A nanobody against gamma-glutamylcyclotransferase

The site posed a problem of mixed chemistry. On this gamma-glutamylcyclotransferase, from a Verrucomicrobiota bacterium, several arginines and a glutamate shared a loop-rich surface with leucines and aromatic rings. Covering such a surface means shielding its nonpolar groups from water without leaving buried charges unpaired.

Target sequence: MGAADQPLDGCWLACYGTLRRRSLYARTNHTATGRLQFWGYGLVCGRLRWQRAYPALVSEPGLVRVEIYRINDPAAFTWLDAYEGYIPGRPARSLFLRRLTPLHHPRLRVWVYHLNTALKLFGPPGDVPPMAEVREARRWISFG

Starting nanobody sequence: EVQLVESGGGLVQAGGSLRLSCVASGISSLSPHMAWYRQPPGNERDWVATIIGDSTDYADSVKGRFTVSRDNAKNTLYLQMNSLEPEDTATYYCWDGFNRIWGQGTLVTVSS

Co-folded model of the target and the binder:
């Protein structure tokens, strides 16, 4: 793949939880703003754990299916960072950390919100999702 | 159902003070991780202050003038705003990191 064929770093966002297009939050926020455009699906290395009612990506062996969005306006990050509790320049105070992350597939580098595992305030994330998230995850997985 | 309701906004002259309140309902206690954000007219929502347990942190533009605090007995988060400037004009929003919800906001207008 030549340089002219590679996607630009920083132009893509990957979503695995409440920012996905089928969740109420995603439909209310990024559809209304037009700042993110759904592009397709991908796989990111890691595993989903549950911080209470919310899925959280942690750096453990596995693959997580994500929705990939093109970032049409980087001002979208002001809203997204606030929603995820990421405070630029203050990682120790952030609930999630926004990191530029290479996807397992396709070969893109994407922004992804990772759980800040150093923040111990709520305890370790759990393995068992809430029932509502189980129904949503099953529906998402079944699209294959 | 968990709801956050902000109050205490209004019109104030530059140099003045206001105290904002954010009352949480539908829960027995405030989330350990809460914050204040503000959205100036025509602009994006900006971080103002965070409280995590007993630890606080502030945006550089408000440090020394604003103080975030909580009263767990009243399920209320506060933002004390002193030495207000016209640039502080915004709708102020309370955020609950545990429940990932926002209030509807309270408008603060600082006149010169």
């Amino acid at each position: 793949m030549g340089a002219a064929d590679q996607p630009l770093d920083g132009c893509w966002l990957a979503c695995y939880g409440t920012l996905r297009r089928r969740s109420l939050y995603a439909r209310t926020n990024h559809t209304a703003t037009g700042r993110l455009q759904f592009w397709g699906y991908g796989l990111v290395c890691g595993r989903l754990r549950w911080q209470r009612a919310y899925p959280a990506l942690v750096s453990e062996p596995g693959l997580v299916r994500v929705e990939i969005y093109r970032i049409n306006d980087p001002a979208a990050f002001t809203w997204l960072d606030a929603y995820e509790g990421y405070i630029p320049g203050r990682p120790a105070r952030s609930l999630f950390l926004r990191r530029l992350t290479p996807l397992h597939h396709p070969r893109l580098r994407v922004w992804v919100y990772h759980l800040n595992t150093a923040l111990k305030l709520f305890g370790p994330p759990g393995d068992v999702p809430p029932m509502a998230e189980v129904r949503e995850a099953r529906r998402w997985i079944s699209f294959g | 159902e968990v709801q956050l309701v902000e109050s205490g906004g209004g019109l104030v002259q530059a140099g003045g003070s206001l105290r904002l309140s954010c009352v949480a309902s539908g829960i027995s206690s405030l989330s350990p991780h809460m914050a204040w954000y503000r959205q100036p007219p025509g602009n994006e929502r900006d971080w103002v202050a965070t409280i995590i347990g007993d630890s606080t942190d502030y945006a550089d533009s408000v440090k020394g003038r604003f103080t975030v605090s909580r009263d767990n007995a009243k399920n209320t988060l506060y933002l004390q705003m002193n030495s207000l400037e016209p640039e502080d004009t915004a709708t102020y929003y309370c955020w609950d990191g545990f429940n990932r919800i926002w209030g509807q906001g309270t408008l603060v207008t600082v006149s010169s």

Residues are numbered sequentially along each chain, not by an antibody scheme. Every structure and outcome below was predicted from a structural model, and none was verified by experiment.

In the starting design, the binder's Asp57 and Asp60 formed salt bridges with target Arg90, and Asp57 also paired with target Arg93. In CDR1, Pro32 and His33 lay on the target's nonpolar patch of Leu95, Leu121 and Phe122. In CDR3, Phe98 met target Arg52 and Phe122, and Arg100 paired with target Glu84.

1. Mutating serine 31 to arginine, tyrosine 58 to leucine, phenylalanine 98 to proline and arginine 100 to leucine likely made the nanobody a looser binder than the starting design. Binder Phe98 had rested against target Arg52 and Phe122, and binder Arg100 had supplied the charge opposite Glu84. The variant could not be placed reliably, so its new contacts were unknown. Losing the ring or the charge could have been costly, but the four mutations were not separable.

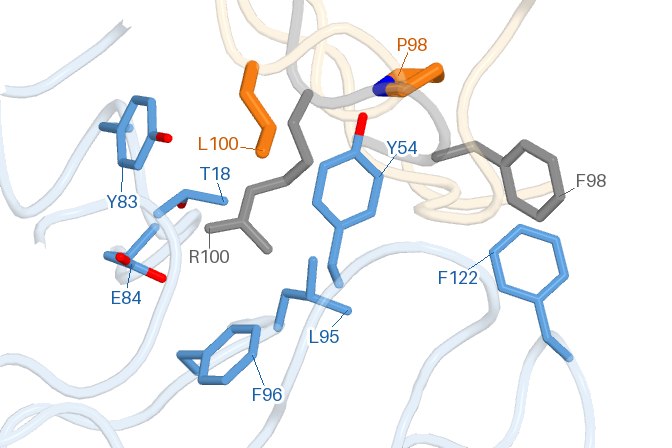
Arginine 100 to leucine and phenylalanine 98 to proline, with old side chains in gray, new ones in orange, and target residues including Tyr54, Glu84 and Phe122 in blue. Only one of the repeated predictions is pictured each time, with dashes for its possible hydrogen bonds; the discussion ignores those that don't recur across predictions.

2. Following arginine 100 to glutamate, the target was predicted to be bound worse than by the running best, still the starting design. Besides pairing with target Glu84, the arginine had lain against Tyr54 and hydrogen-bonded to the backbone of Tyr83. No dependable pose emerged, but putting an acid opposite another acid would plausibly turn attraction into repulsion.

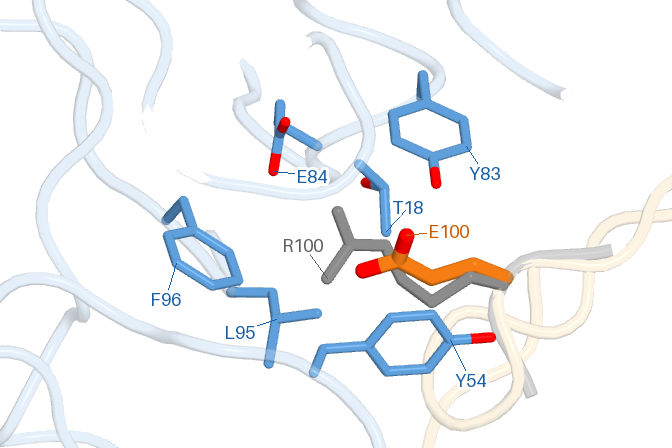
Arginine 100 to glutamate, overlaid on the earlier pose near target Tyr54, Tyr83 and Glu84.

3. Across all three CDRs, proline 32 to serine, histidine 33 to tryptophan, isoleucine 52 to valine and arginine 100 to serine greatly weakened predicted binding. The original residues at binder positions 32, 33 and 52 had together covered target Leu95, Leu121, Phe122 and Arg93. The model gave no trustworthy placement for their replacements. Reshaping that cover while removing the partner of target Glu84 may have disturbed both regions at once.

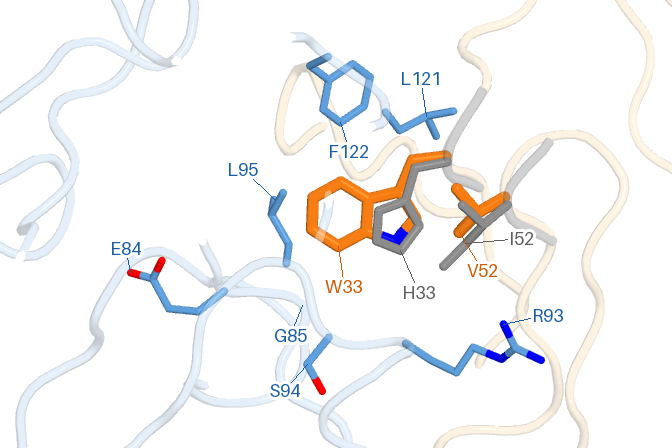
Histidine 33 to tryptophan and isoleucine 52 to valine, overlaid on the earlier pose near target Arg93, Leu95, Leu121 and Phe122.

4. Histidine 33 to leucine, aspartate 57 to tyrosine, glycine 97 to tryptophan and asparagine 99 to tyrosine likely gave a looser binder than the running best. Binder Asp57 had paired with target Arg90 and Arg93, while binder Gly97 and Asn99 had only grazed Leu95 and Arg52, respectively. The added rings produced no well-defined complex. Lost charge pairing and crowding at position 97 were both possible causes.

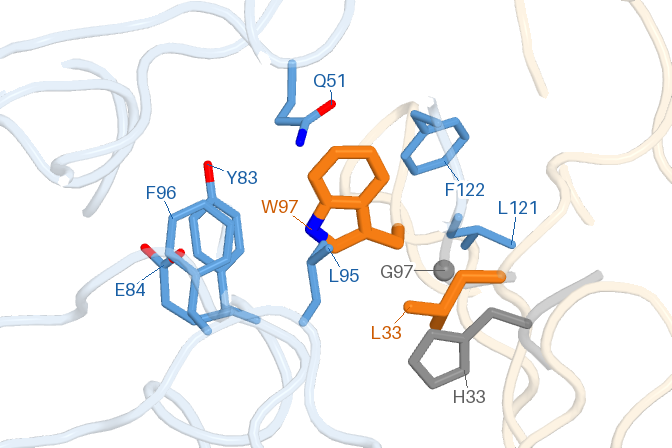
Glycine 97 to tryptophan and histidine 33 to leucine, with target Glu84, Leu95 and Phe122.

5. After arginine 100 to glycine, the target was expected to be bound worse than by the running best. Glycine had no side chain with which to replace the contacts to target Tyr54, Tyr83 and Glu84, and the variant's position was uncertain. Since no opposing charge was introduced, this step suggested that simply losing the side chain was costly, perhaps along with added loop flexibility.

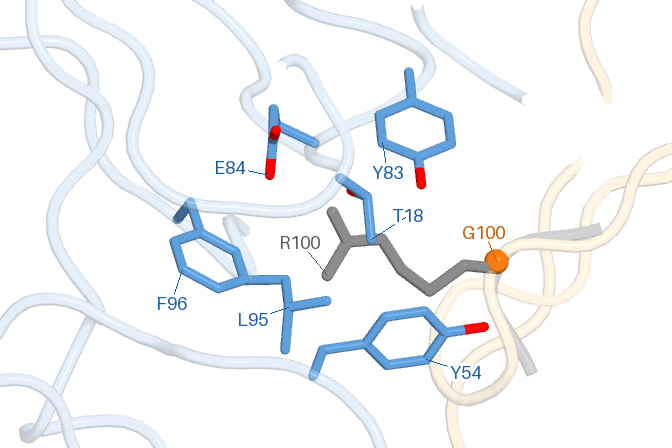
Arginine 100 to glycine, overlaid on the earlier pose near target Tyr54, Tyr83 and Glu84.

6. In CDR3, arginine 100 to lysine strengthened predicted binding. Lysine kept the salt bridge to target Glu84 and the contact with Tyr54. It gave up the hydrogen bond to the Tyr83 backbone, formed one to Thr18, and lay against Tyr83 and Glu84. Elsewhere, binder His33 gained a hydrogen bond to the backbone of target Arg93, and the backbone of binder Gly97 gained one to target Tyr54. The compact ammonium group probably fitted here better than the broad guanidinium while supplying the same charge. This design became the running best.

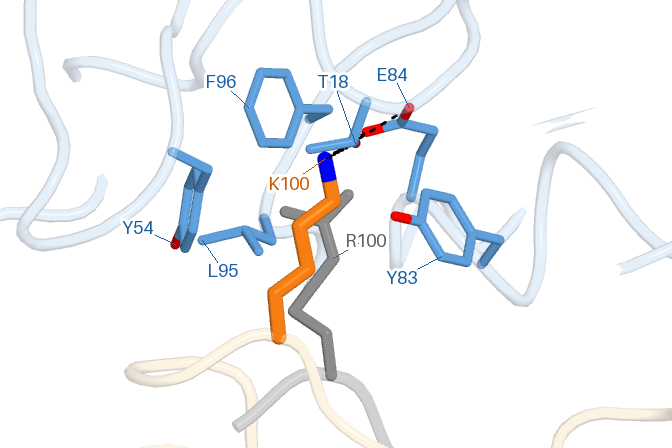
Arginine 100 to lysine, with target Thr18, Tyr54, Tyr83 and Glu84.

7. Proline 32 to tyrosine, histidine 33 to proline and phenylalanine 98 to methionine likely made the nanobody a tighter binder than the running best. Binder Tyr32 only brushed target Gln51, Arg52, Tyr54 and Phe122, where proline had sat on Leu121 and Phe122. Binder Pro33 lay against Leu95 and Leu119, giving up histidine's hydrogen bond and its contact with Phe122, and binder Met98 retained only Arg52. The binder's Trp95 gained a hydrogen bond to the backbone of target Tyr83, while its Ile52 lost touch with target Leu119. These mixed exchanges did not clearly explain the gain. All three mutations were carried forward.

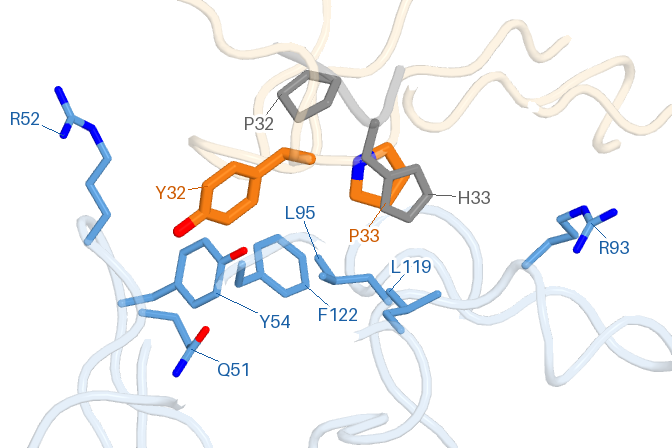
Histidine 33 to proline and proline 32 to tyrosine, with target Gln51, Arg52, Leu95, Leu119 and Phe122.

8. Following isoleucine 27 to valine, serine 31 to aspartate, aspartate 57 to phenylalanine and asparagine 99 to aspartate, the target was predicted to be bound far worse than by the running best. Binder Ser31 had touched target Leu121, and binder Asp57 had bridged Arg90 and Arg93. The variant had no reliable pose. It plausibly suffered from placing charge beside a leucine while removing charge from beside two arginines.

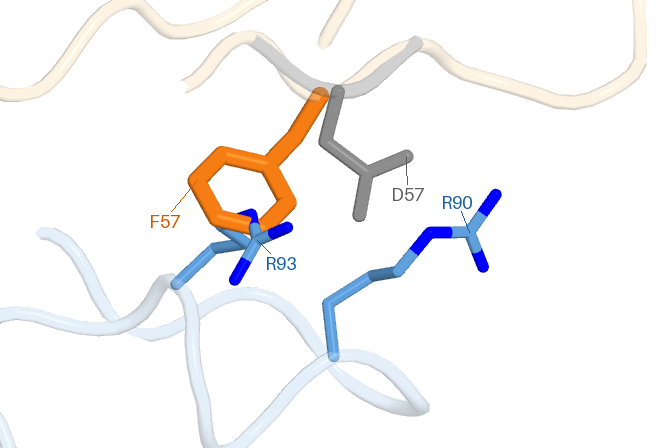
Aspartate 57 to phenylalanine, overlaid on the earlier pose near target Arg90 and Arg93.

9. In CDR1 and CDR3, tyrosine 32 to arginine, methionine 34 to tyrosine, methionine 98 to tyrosine and lysine 100 to glycine sharply weakened modelled binding. The new contacts could not be established. Glycine removed the side chain that had reached target Thr18 and Glu84, echoing step 5. Binder Arg32 might also have been repelled by target Arg52, and replacing binder Met34, which made no lasting target contact, might have disturbed the nanobody's own packing.

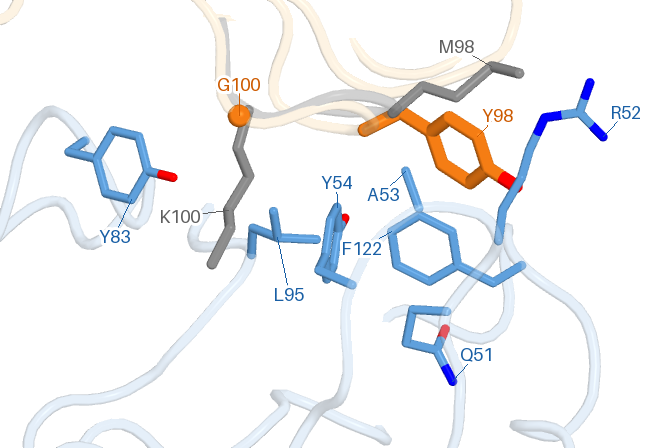
Methionine 98 to tyrosine and lysine 100 to glycine, overlaid on the earlier pose near target Arg52, Tyr54 and Tyr83.

10. Serine 28 to threonine, aspartate 54 to serine, tyrosine 58 to histidine and asparagine 99 to leucine likely yielded a tighter binder than the running best. Binder positions 28 and 54 made no persistent target contact before or after. His58 kept the backbone hydrogen bond to target Arg90, and Leu99, like asparagine, only skimmed target Ala53 and Tyr54. The mutated residues' contacts therefore did not explain the result. The effect may have been indirect, since binder Tyr32 now settled against target Arg52. All four mutations entered the running best.

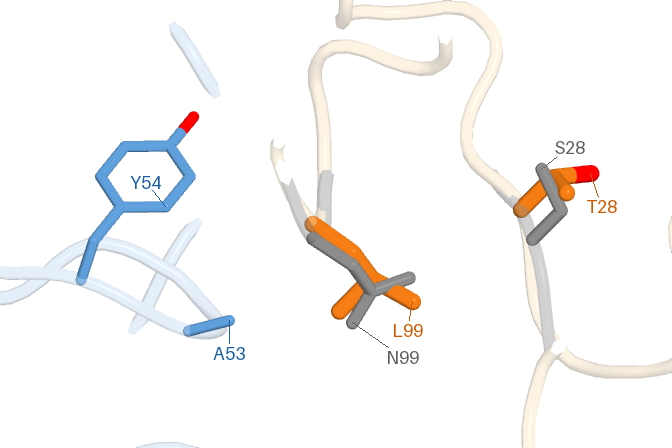
Asparagine 99 to leucine and serine 28 to threonine, with target Ala53 and Tyr54.

11. After serine 31 to isoleucine, aspartate 57 to glutamine and alanine 59 to valine, the target was expected to be bound much worse than by the running best. Binder Ser31 and Ala59 had made only glancing contacts, whereas Asp57 had held target Arg90 and Arg93. Glutamine can hydrogen-bond but cannot form a salt bridge. Lost charge was thus a reasonable explanation, although without a dependable pose, crowding by the two branched side chains could not be excluded.

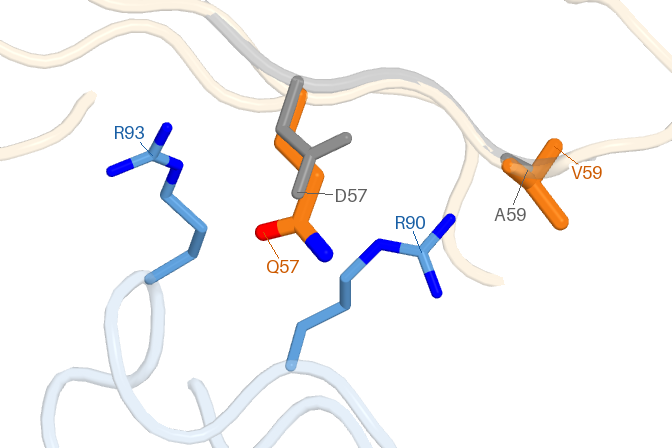
Aspartate 57 to glutamine and alanine 59 to valine, overlaid on the earlier pose near target Arg90 and Arg93.

12. In CDR1 and CDR2, isoleucine 27 to proline, tyrosine 32 to phenylalanine and aspartate 57 to glutamate weakened predicted binding. In the running best, binder Tyr32 hydrogen-bonded to target Gln51 and nestled among Arg52, Leu95, Leu121 and Phe122. Phenylalanine, lacking the hydroxyl, kept only Arg52 and Leu121. Binder Glu57 touched both target Arg90 and Arg93 but formed a salt bridge only with Arg90. In the rest of CDR1, Pro27 stayed clear of the target, Ser31 gained contact with target Phe122, and Pro33 lost target Leu119. Either the hydroxyl or the length of the acid could have mattered.

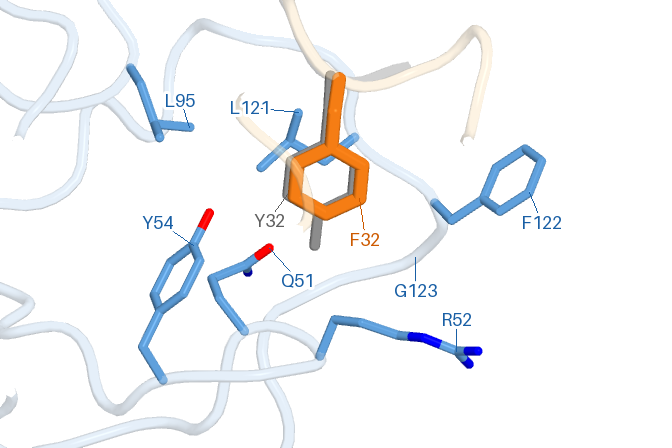
Tyrosine 32 to phenylalanine, with target Gln51, Arg52, Leu95, Leu121 and Phe122.

13. Tyrosine 32 to proline likely made the nanobody a far looser binder than the running best. The hydrogen bond to target Gln51 and the ring's broad packing gave way to a faint touch on Phe122. Binder Pro33 shifted from target Leu95 and Leu119 to Leu121. New contacts from binder Met98 to Phe122 and binder Lys100 to Phe96 evidently did not compensate. This single reversion isolated the importance of Tyr32, at least with proline at position 33.

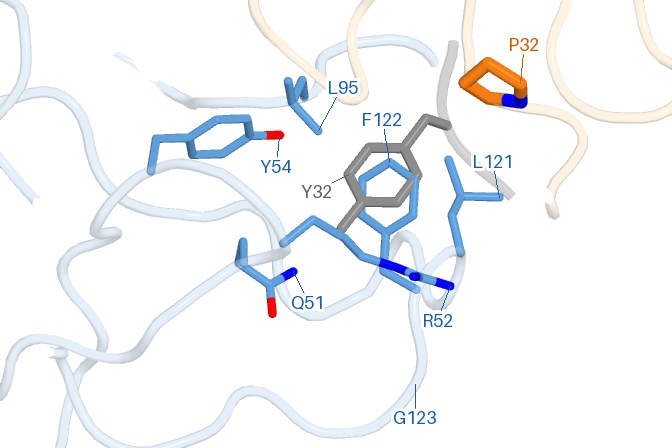
Tyrosine 32 to proline, with target Gln51, Arg52, Leu95, Leu121 and Phe122.

14. Following methionine 98 to tyrosine, leucine 99 to asparagine and lysine 100 to glutamine, the target was predicted to be bound far worse than by the running best. Binder Met98 had lain along target Arg52, and binder Lys100 had paired with Glu84. No credible complex was obtained. Glutamine offered length without charge, so the result agreed with earlier losses of the cation at position 100, though the other mutations may have contributed.

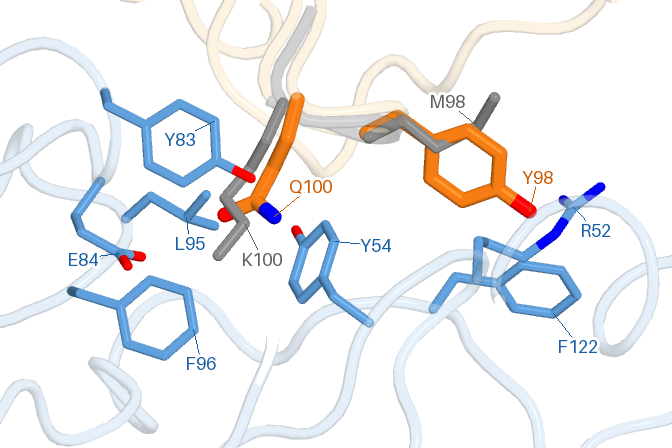
Lysine 100 to glutamine and methionine 98 to tyrosine, overlaid on the earlier pose near target Arg52, Tyr54 and Glu84.

15. In CDR3, leucine 99 to tryptophan left predicted binding about as it was. Leucine had only grazed target Ala53 and Tyr54, whereas the indole rested on Arg52 and Ala53. Binder Tyr32, however, lost its own contact with Arg52, so one contact may simply have replaced another. The running best kept Leu99.

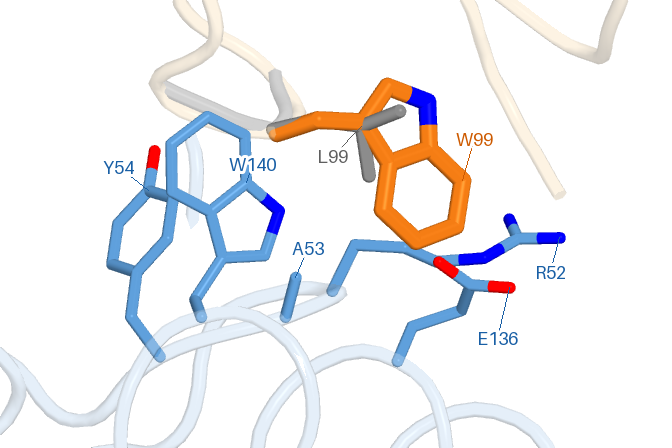
Leucine 99 to tryptophan, with target Arg52, Ala53 and Tyr54.

16. Tyrosine 32 to serine, methionine 98 to arginine and leucine 99 to asparagine likely produced a much looser binder than the running best. Binder Ser32 scarcely reached target Phe122, and binder Pro33 lost Leu95 and Leu119, as in step 13. Binder Arg98 lay against target Arg52 and Phe122 but brought two positive charges close together. Position 99 remained peripheral. The missing ring and the repulsion were both plausible causes.

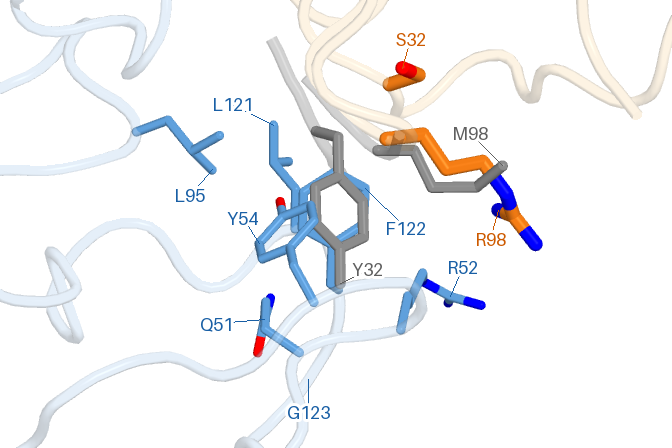
Tyrosine 32 to serine and methionine 98 to arginine, with target Gln51, Arg52, Leu95 and Phe122.

The best design overall came from step 10 and was predicted to bind far better than the start. It carried Lys100 from step 6, Tyr32, Pro33 and Met98 from step 7, and Thr28, Ser54, His58 and Leu99 from step 10.

Final sequence: EVQLVESGGGLVQAGGSLRLSCVASGITSLSYPMAWYRQPPGNERDWVATIIGSSTDHADSVKGRFTVSRDNAKNTLYLQMNSLEPEDTATYYCWDGMLKIWGQGTLVTVSS

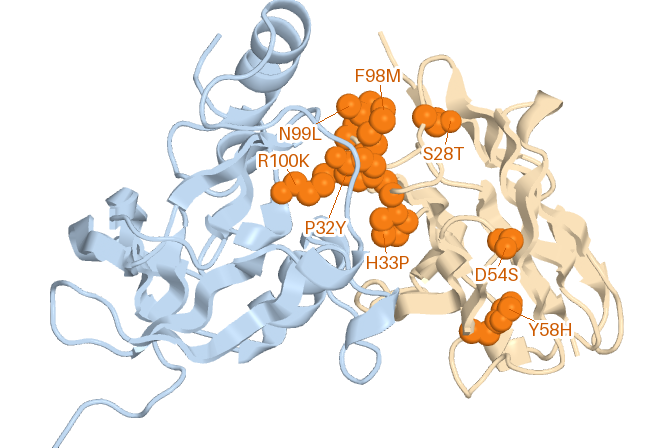
The whole final complex, with the target in pale blue, the binder in pale orange and side chains that differ from the start as orange spheres.

The predictions favored a binder built around three positions. At binder position 100, they favored a positive charge facing target Glu84, with lysine, which also reached Thr18, preferred to arginine. At position 32, they favored tyrosine, its ring among target Arg52, Leu95, Leu121 and Phe122 and its hydroxyl available to Gln51. Single mutations supported both choices. At position 57, they favored aspartate pairing with target Arg90 and Arg93, although every replacement there came with other mutations.

Binder Pro33 on target Leu95 and Leu119, and binder Met98 on target Arg52, supplied nonpolar support but were never tested alone. The binder's framework contacts, including Glu44 with target Arg35 and Trp47 and Asp60 with target Arg90, were present in both the starting and final designs and were never varied. Extra bulk at position 99 brought no predicted gain. The predictions argued against a neutral or acidic residue at 100 and a small one at 32 and, less directly, against removing the charge at 57 or placing a cation beside target Arg52.